# A nanobody interface with a cyanobacterial DUF4926 protein

## The starting interface

The starting design is a nanobody (VHH) modelled against a DUF4926 domain-containing protein from Cyanobacteriota. All structures and outcomes described here come from computation, not experiment.

Target sequence: MSKKIKIGEQVTLVENLPDLGLFRGQVGTVVQEYEPGVYDVEFRFLSGRDQLIVTTLRSGMLMPLHPVKR

Starting nanobody: QVQLQESGGGLVQTGGSLRLSCKASGRTSSIDRMAWSRQAPGKQREFVASIRVSSGYTYYSGSVKGRFTVSRDNAKETVYLQMNDLKPEDSAVYYCAALAPLEGGPPYLFRRYWGRGTQVTVSS

In silico complex, binder last:
Amino acid sequence: MSKKIKIGEQVTLVENLPDLGLFRGQVGTVVQEYEPGVYDVEFRFLSGRDQLIVTTLRSGMLMPLHPVKR
Amino acid sequence: QVQLQESGGGLVQTGGSLRLSCKASGRTSSIDRMAWSRQAPGKQREFVASIRVSSGYTYYSGSVKGRFTVSRDNAKETVYLQMNDLKPEDSAVYYCAALAPLEGGPPYLFRRYWGRGTQVTVSS
């Protein structure tokens, strides 16, 4: 019970997905849940402000980021 | 390559029941799991329930657990959502989704398919 992923949270990719132009450590936002452990994640490319990719992934490919403390 | 058609929505009184169906057609042998989501006006689409095709294992959101049951008829390529003890907050467009592992790709990537949705309205 080490991963807790919810819609709206940021996650990082734990492995390259070169066919999609996505790389390990890249940050995305969870935008849809299909079941516990399967999500749509939206990745934004820094070079293009409207260039987005949404990928449906198992949680094993994702590492949750902790929100910055207030 | 996969088409999903929801049916069974309608108007029902609080405390009532409805049964939704989602029929899959096309290249359905690749489908690994099917899910129900819903979207109320002004809200994000949210997970409701899912079923794994091979094992029959099911998941439910906390808001519907104990009231809704997802099931599948493999022979008809159809997933059902039995909705009991309906409440006004259950009013939404209900969408069926199917996930298929990408052929030749990593086992953790899916192609996603969505139906057009069916309206459920629960009156006070």

Residues are numbered sequentially along each chain, not by an antibody scheme. The binder's CDR3 loop runs alongside a target strand, where Tyr108 and Phe110 form backbone hydrogen bonds with the target's Arg58 and Thr56. Arg33 in CDR1 and Arg52 in CDR2 form salt bridges with the target's Glu35, while framework residues Phe47 and Trp114 rest against its Tyr34.

Each step mutates the binder and is compared with the template, the best design so far.

## CDR3 and the target's strands

Step 1 introduces Leu99Met, and the modelled interface deteriorates sharply. In the template, this CDR3 leucine lies against the target's Tyr34 and Thr56; the variant cannot be placed reliably. Methionine is also hydrophobic, so the site may depend on leucine's compact, branched shape.

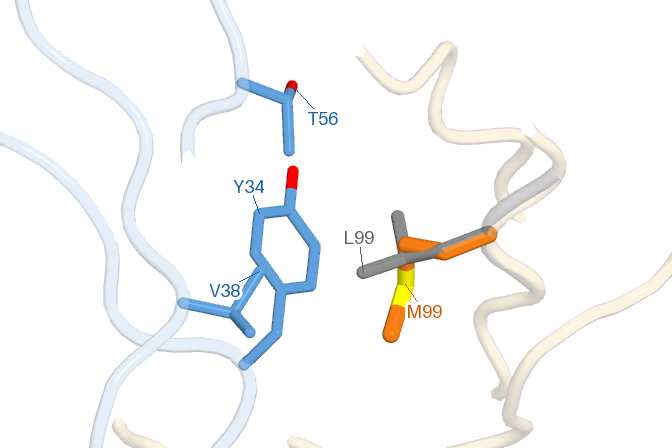
Leu99Met, overlaid on the template's pose near target Tyr34, Val38 and Thr56, with the old side chain gray, the new one orange and target residues blue. Each close-up shows one of several predicted models, with close polar atoms joined by dashes; the discussion ignores those that don't recur across predictions.

With Ser50Ala + Tyr108Arg + Leu109Phe, step 2 ranks far lower and yields no dependable pose. Alanine cannot keep the hydrogen bond from Ser50 in CDR2 to the target's Glu35. Arginine brings a like charge to where Tyr108 touched the target's Arg58, and phenylalanine adds bulk by its Leu17 and Leu57. Any of these could be responsible.

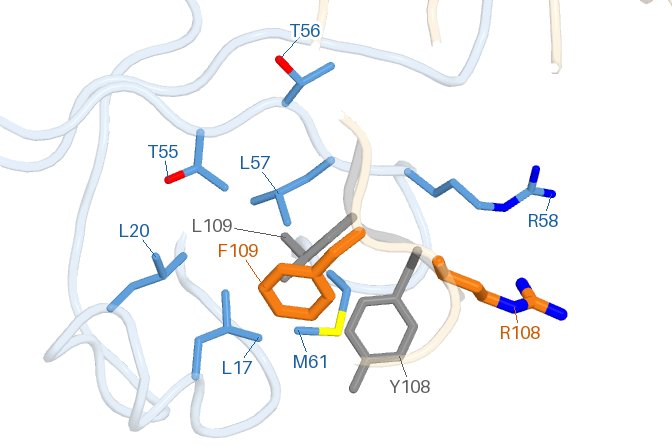
Tyr108Arg and Leu109Phe, overlaid on the template's pose near target Leu17, Leu57, Arg58 and Met61.

Step 3 combines Arg33Leu + Phe110Tyr + Arg112Gly, and predicted binding is much weaker. The arginines formed salt bridges with the target's Glu35 and Asp40, which neither replacement can do, and Phe110 covered its Val38, Thr56 and Arg58. No clear binding mode emerges, and the three effects cannot be separated.

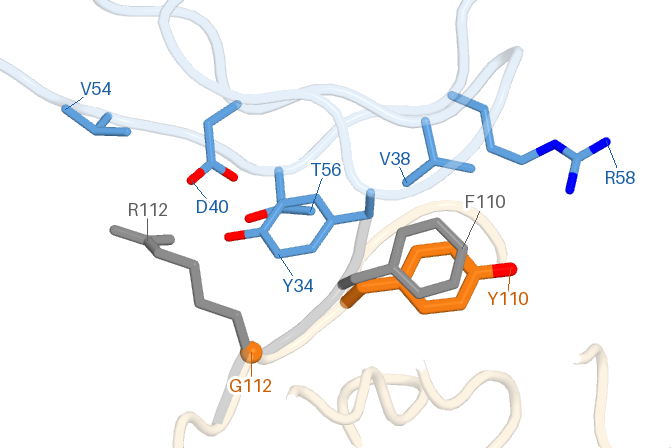
Phe110Tyr and Arg112Gly, overlaid on the template's pose near target Val38, Asp40, Thr56 and Arg58.

Tyr108Ser + Arg112Tyr, in step 4, is expected to be a far weaker binder, and its placement is uncertain. Serine offers little of the surface that Tyr108 laid against the target's Arg58 and Met61. Tyrosine at 112 lacks the charge that complemented the target's Asp40.

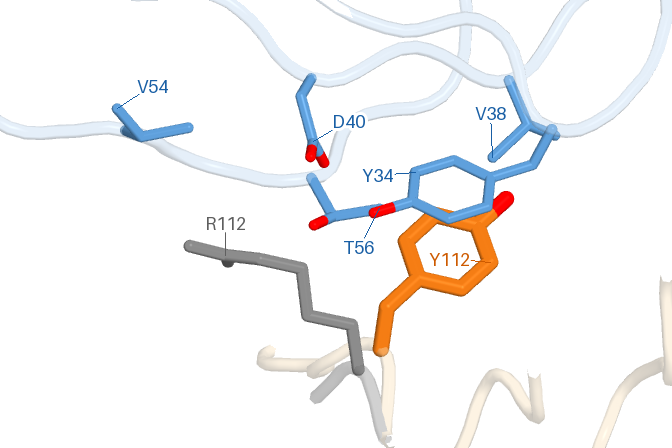
Arg112Tyr, overlaid on the template's pose near target Asp40, Val54 and Thr56.

## CDR2, the acidic patch and the adjoining strand

In step 5, Arg52Asn + Tyr59Lys + Tyr108Leu, the modelled interface improves. Asn52 trades a salt bridge with the target's Glu35 for a hydrogen bond. Where Tyr59 leaned on the target's Glu35 and Pro36, Lys59 pairs with its Glu33. Leu108 gives up a hydrogen bond to the target's Glu15 but keeps the backbone pairing and touches its Arg58, Gly60 and Met61.

The pose also shifts. The binder's Asp32 gains a salt bridge to target Arg58, and its Arg33 settles against target Tyr34 and Val38, while its Phe47 leaves target Glu33, Glu35 and Pro36. Better charge matching may explain the gain, though no single mutation can be credited. All three enter the template.

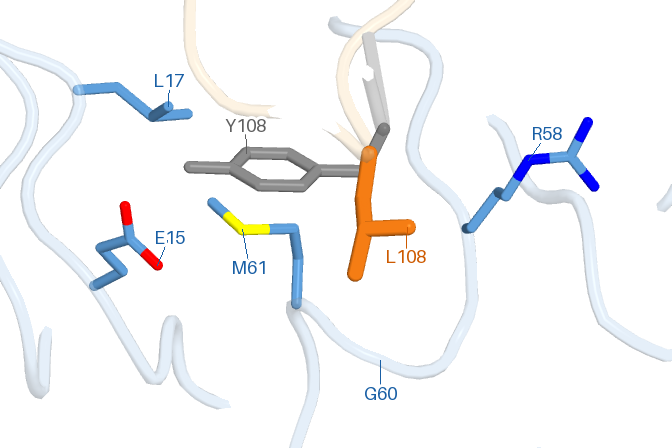
Tyr108Leu near target Glu15, Arg58, Gly60 and Met61.

Step 6 makes Ser50Met + Phe110Asp + Arg112Phe, and computed binding goes down steeply, with no reliable pose. Methionine enlarges a small residue now lying against the target's Tyr34. Aspartate puts a charge where Phe110 covered the target's Val38 and Leu57, and Phe112 cannot reproduce arginine's polar bonds to its Tyr34, Asp40 and Thr56.

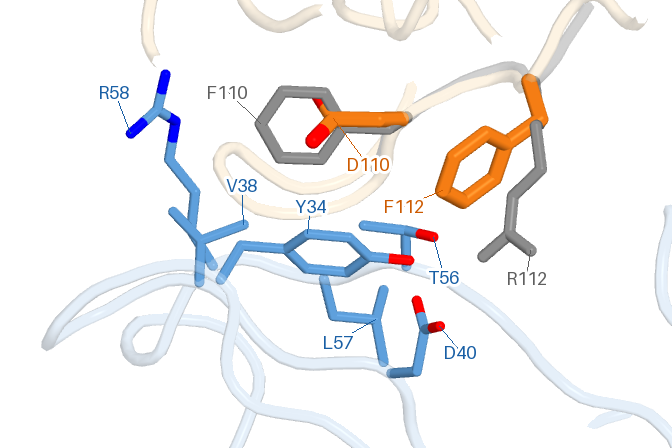
Phe110Asp and Arg112Phe, overlaid on the template's pose near target Tyr34, Val38, Asp40 and Leu57.

The step 7 variant, Asp32Tyr + Lys59Ser, ranks far below the template. The binder's Asp32 and Lys59 formed salt bridges with the target's Arg58 and Glu33, respectively, and both replacements are neutral. Losing these pairs together may be why the nanobody finds no settled position.

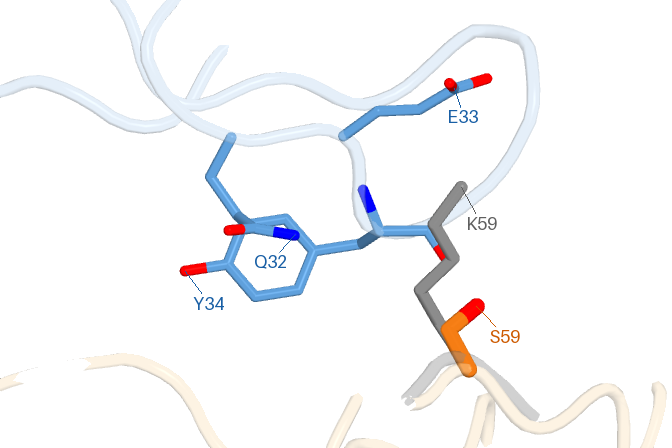
Lys59Ser, overlaid on the template's pose near target Gln32, Glu33 and Tyr34.

For Leu109Gly + Phe110Gly + Arg112Phe, step 8, predicted binding is again much weaker and the pose unresolved. The glycines remove side chains that covered the target's Leu17, Leu20, Val38 and Leu57, and probably loosen CDR3. The salt bridge to target Asp40 also becomes impossible.

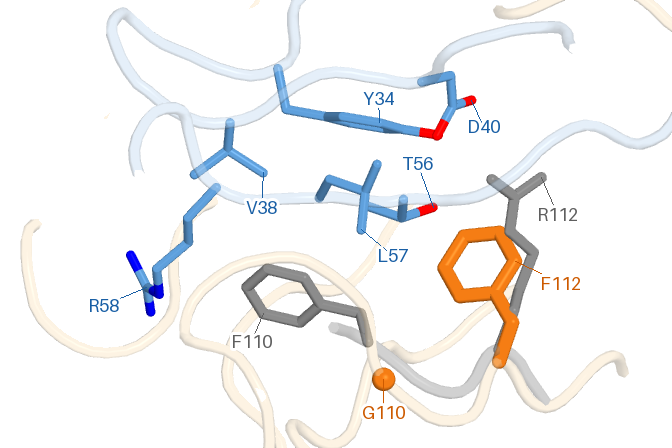
Arg112Phe and Phe110Gly, overlaid on the template's pose near target Val38, Asp40, Thr56 and Arg58.

Step 9 applies Lys59Ser alone, and computed binding goes down. Serine hydrogen-bonds to the backbone of the target's Glu33 in place of the salt bridge, and the binder's Pro106 loses touch with target Leu17. The charge pair therefore appears useful. Because the decline is milder than in step 7, Asp32Tyr probably added harm of its own there.

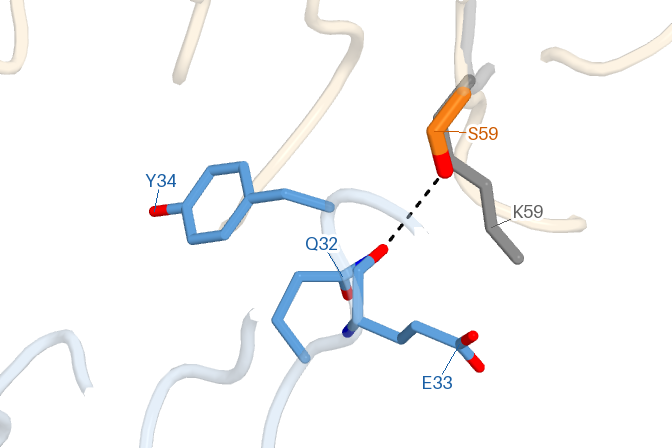
Lys59Ser near target Gln32, Glu33 and Tyr34.

With Arg33Gln + Asn52Arg in step 10, the modelled interface deteriorates severely and no convincing pose remains. The binder's Arg33 had lain across the target's Tyr34 and Val38 while pairing with its Glu35, to which Asn52 was hydrogen-bonded. Arg52 reached that glutamate in the starting design, but restoring it evidently does not make up for the change at 33.

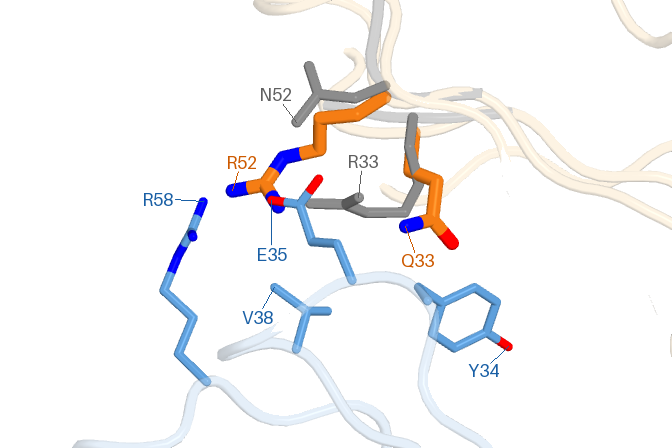
Arg33Gln and Asn52Arg, overlaid on the template's pose near target Tyr34, Glu35, Val38 and Arg58.

Arg33Lys, step 11, is expected to be a much weaker binder and cannot be positioned with confidence. Lysine keeps the positive charge, so charge alone is insufficient beside the target's Glu35. Arginine's flat end group may fit against the target's Tyr34 and Val38 in a way that lysine's small, flexible tip cannot.

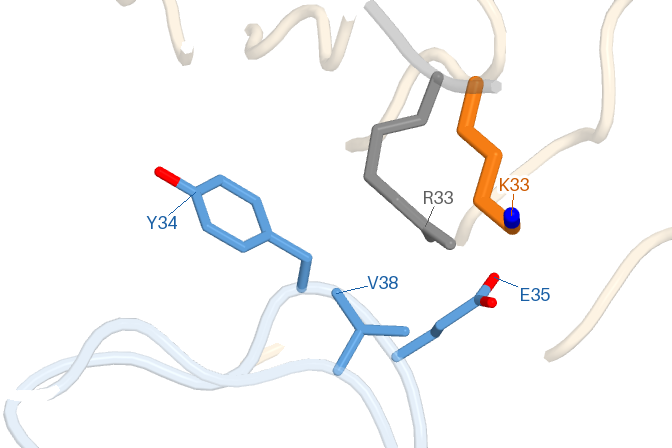
Arg33Lys near target Tyr34, Glu35 and Val38.

## The CDR3 and CDR2 loops

Step 12 introduces Leu102Pro, and predicted binding is stronger. Neither residue makes lasting contact with the target, so the contacts do not explain the result. Proline restricts the backbone and might help hold CDR3 in its bound shape. Pro102 joins the template.

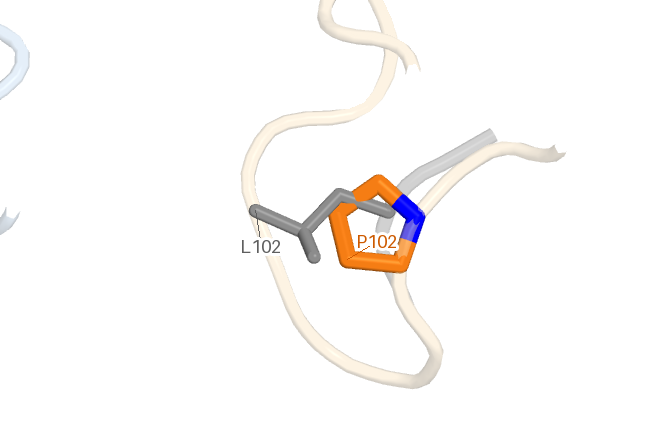
Leu102Pro, with no target residue close enough to be drawn.

In step 13, Tyr57Arg + Lys59Tyr ranks far lower. The binder's Tyr57 rested on the target's Glu35 and Pro36, whereas Arg57 finds no steady partner. Tyr59 takes over that surface but forfeits the salt bridge to target Glu33, and the binder's Arg33 comes away from target Tyr34 and Val38. Added packing by the binder's Arg112 and Trp114 apparently does not compensate.

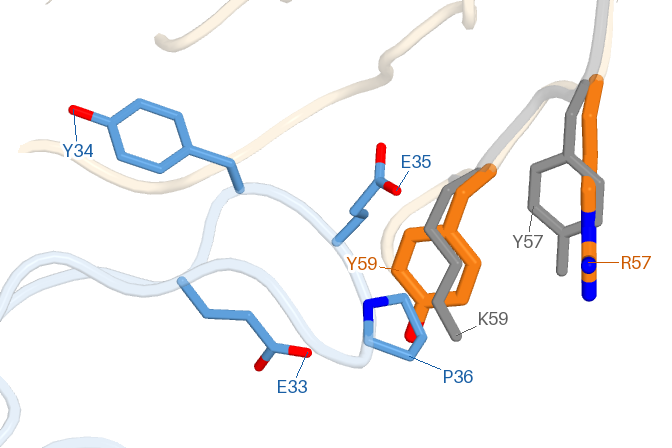
Lys59Tyr and Tyr57Arg near target Glu33, Tyr34, Glu35 and Pro36, with the old binder overlaid on the new pose.

Step 14, Asn52Asp + Leu108Ile + Leu109Asn, gives weaker predicted binding. Asp52 loses the hydrogen bond to the target's Glu35, plausibly through repulsion. Ile108 keeps contact with target Met61 but loses the backbone pairing with Arg58, and polar Asn109 only grazes the target's Leu20 and Leu57, on which leucine had rested. The pose shifts, bringing the binder's Phe47 and Ser50 back to target Glu35 but drawing its Arg33 off target Tyr34 and Val38.

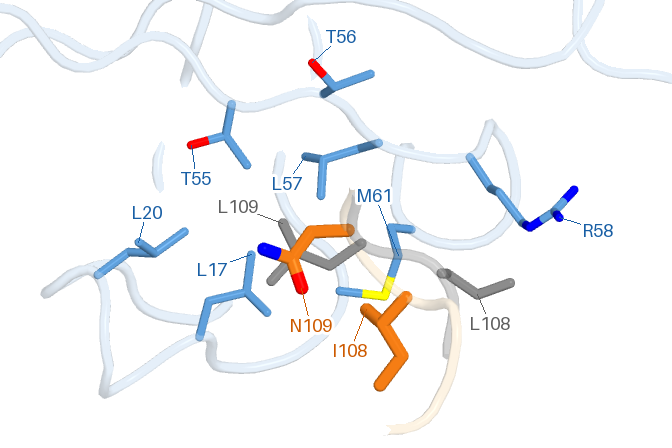
Leu108Ile and Leu109Asn near target Leu20, Leu57, Arg58 and Met61.

Phe110Tyr stands alone in step 15, and computed binding goes down sharply. Tyrosine keeps the backbone bond to the target's Thr56 and most of the packing, and adds a hydrogen bond to its Arg58. Contact with target Leu57 lapses, and target Leu17 passes from the binder's Pro106 to Leu109. These modest changes do not account for so large a drop; the hydroxyl may be costly to accommodate here.

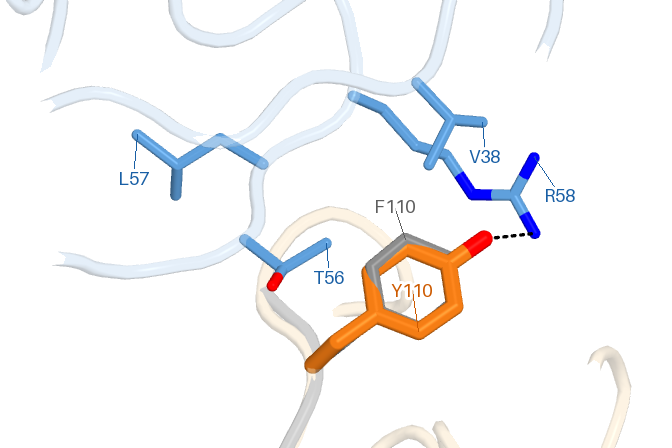
Phe110Tyr near target Val38, Thr56, Leu57 and Arg58.

## CDR1 and the surface around Glu35

With Arg33His + Tyr57Phe, step 16 ranks about level with the template, which is retained. His33 hydrogen-bonds to the target's Glu35 and touches its Val38, though it no longer reaches Tyr34; the binder's Lys59 also leaves that tyrosine. Phe57 covers target Glu35 and Pro36 as before. Unless the two effects cancel, neither the salt bridge at 33 nor the hydroxyl at 57 seems essential.

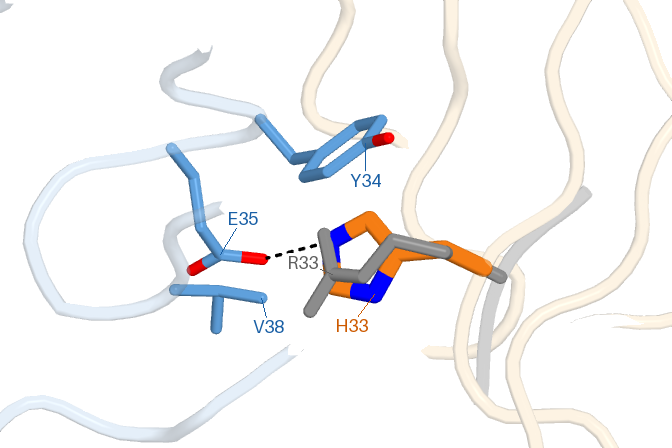
Arg33His near target Tyr34, Glu35 and Val38.

Step 17 pairs Arg33Tyr + Leu109Thr, and the modelled interface improves. Tyr33 preserves arginine's packing on the target's Tyr34, Glu35 and Val38, hydrogen-bonds to Glu35, and removes a positive charge from the vicinity of target Arg58. Thr109 stays on target Leu57 and exchanges Leu20 for Leu17, while the binder's Lys59 leaves target Tyr34. Relief of charge repulsion may contribute, but neither mutation is isolated. Both are carried forward.

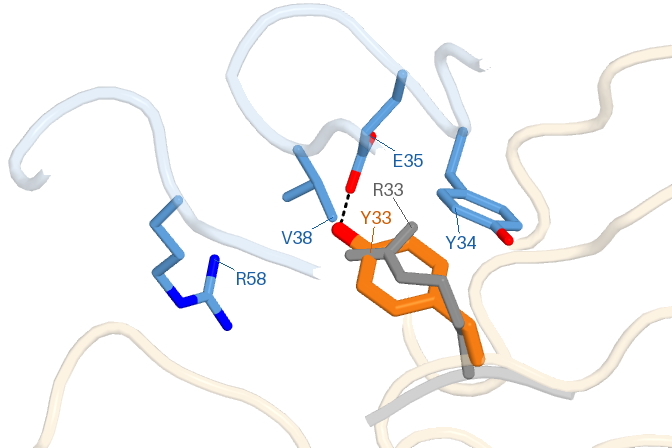
Arg33Tyr near target Tyr34, Glu35, Val38 and Arg58.

## What the target wants from a binder

The best design is that of step 17, carrying Arg33Tyr + Arg52Asn + Tyr59Lys + Leu102Pro + Tyr108Leu + Leu109Thr. It ranks far above the starting nanobody, and its interface is predicted with confidence.

Final nanobody: QVQLQESGGGLVQTGGSLRLSCKASGRTSSIDYMAWSRQAPGKQREFVASINVSSGYTKYSGSVKGRFTVSRDNAKETVYLQMNDLKPEDSAVYYCAALAPPEGGPPLTFRRYWGRGTQVTVSS

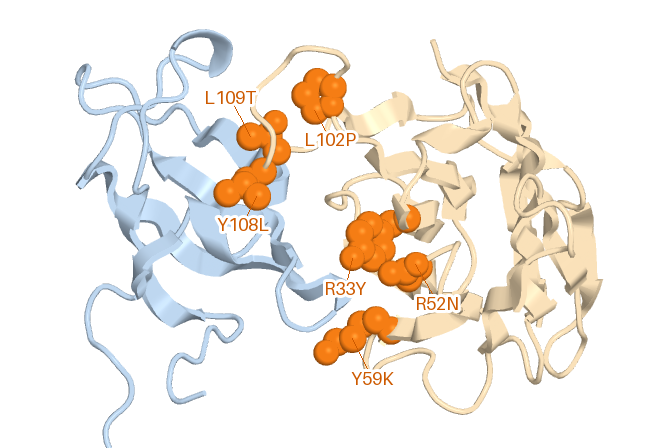
The whole final complex, with the target pale blue, the binder pale orange and the side chains that differ from the start as orange spheres.

The predictions favor a CDR3 whose residues 108 and 110 pair by backbone with the target's Arg58 and Thr56. They prefer leucine at 99 against target Tyr34 and an unmodified phenyl ring at 110 over target Val38. Leucine at 108 and threonine or leucine at 109 suit the surface around the target's Met61 and Leu57, and proline is favored at 102. Every variant lacking Arg112, the partner of target Asp40, ranks far lower, although each also carries other mutations.

In CDR1 and CDR2, the predictions favor Asp32 opposite target Arg58 and Lys59 opposite target Glu33. Target Glu35 is well served by neutral hydrogen-bond donors at 33 and 52, with an aromatic ring at 57. Position 33 appears to need a flat side chain that both packs and donates a hydrogen bond, such as the tyrosine of the best design.

The clearest mutations to avoid, each tested alone, are Leu99Met, Arg33Lys, Phe110Tyr and Lys59Ser. Combined mutations also argue against an acid at 52 and against glycines at 109 and 110. On this modelled surface, even a chemically conservative replacement can be costly.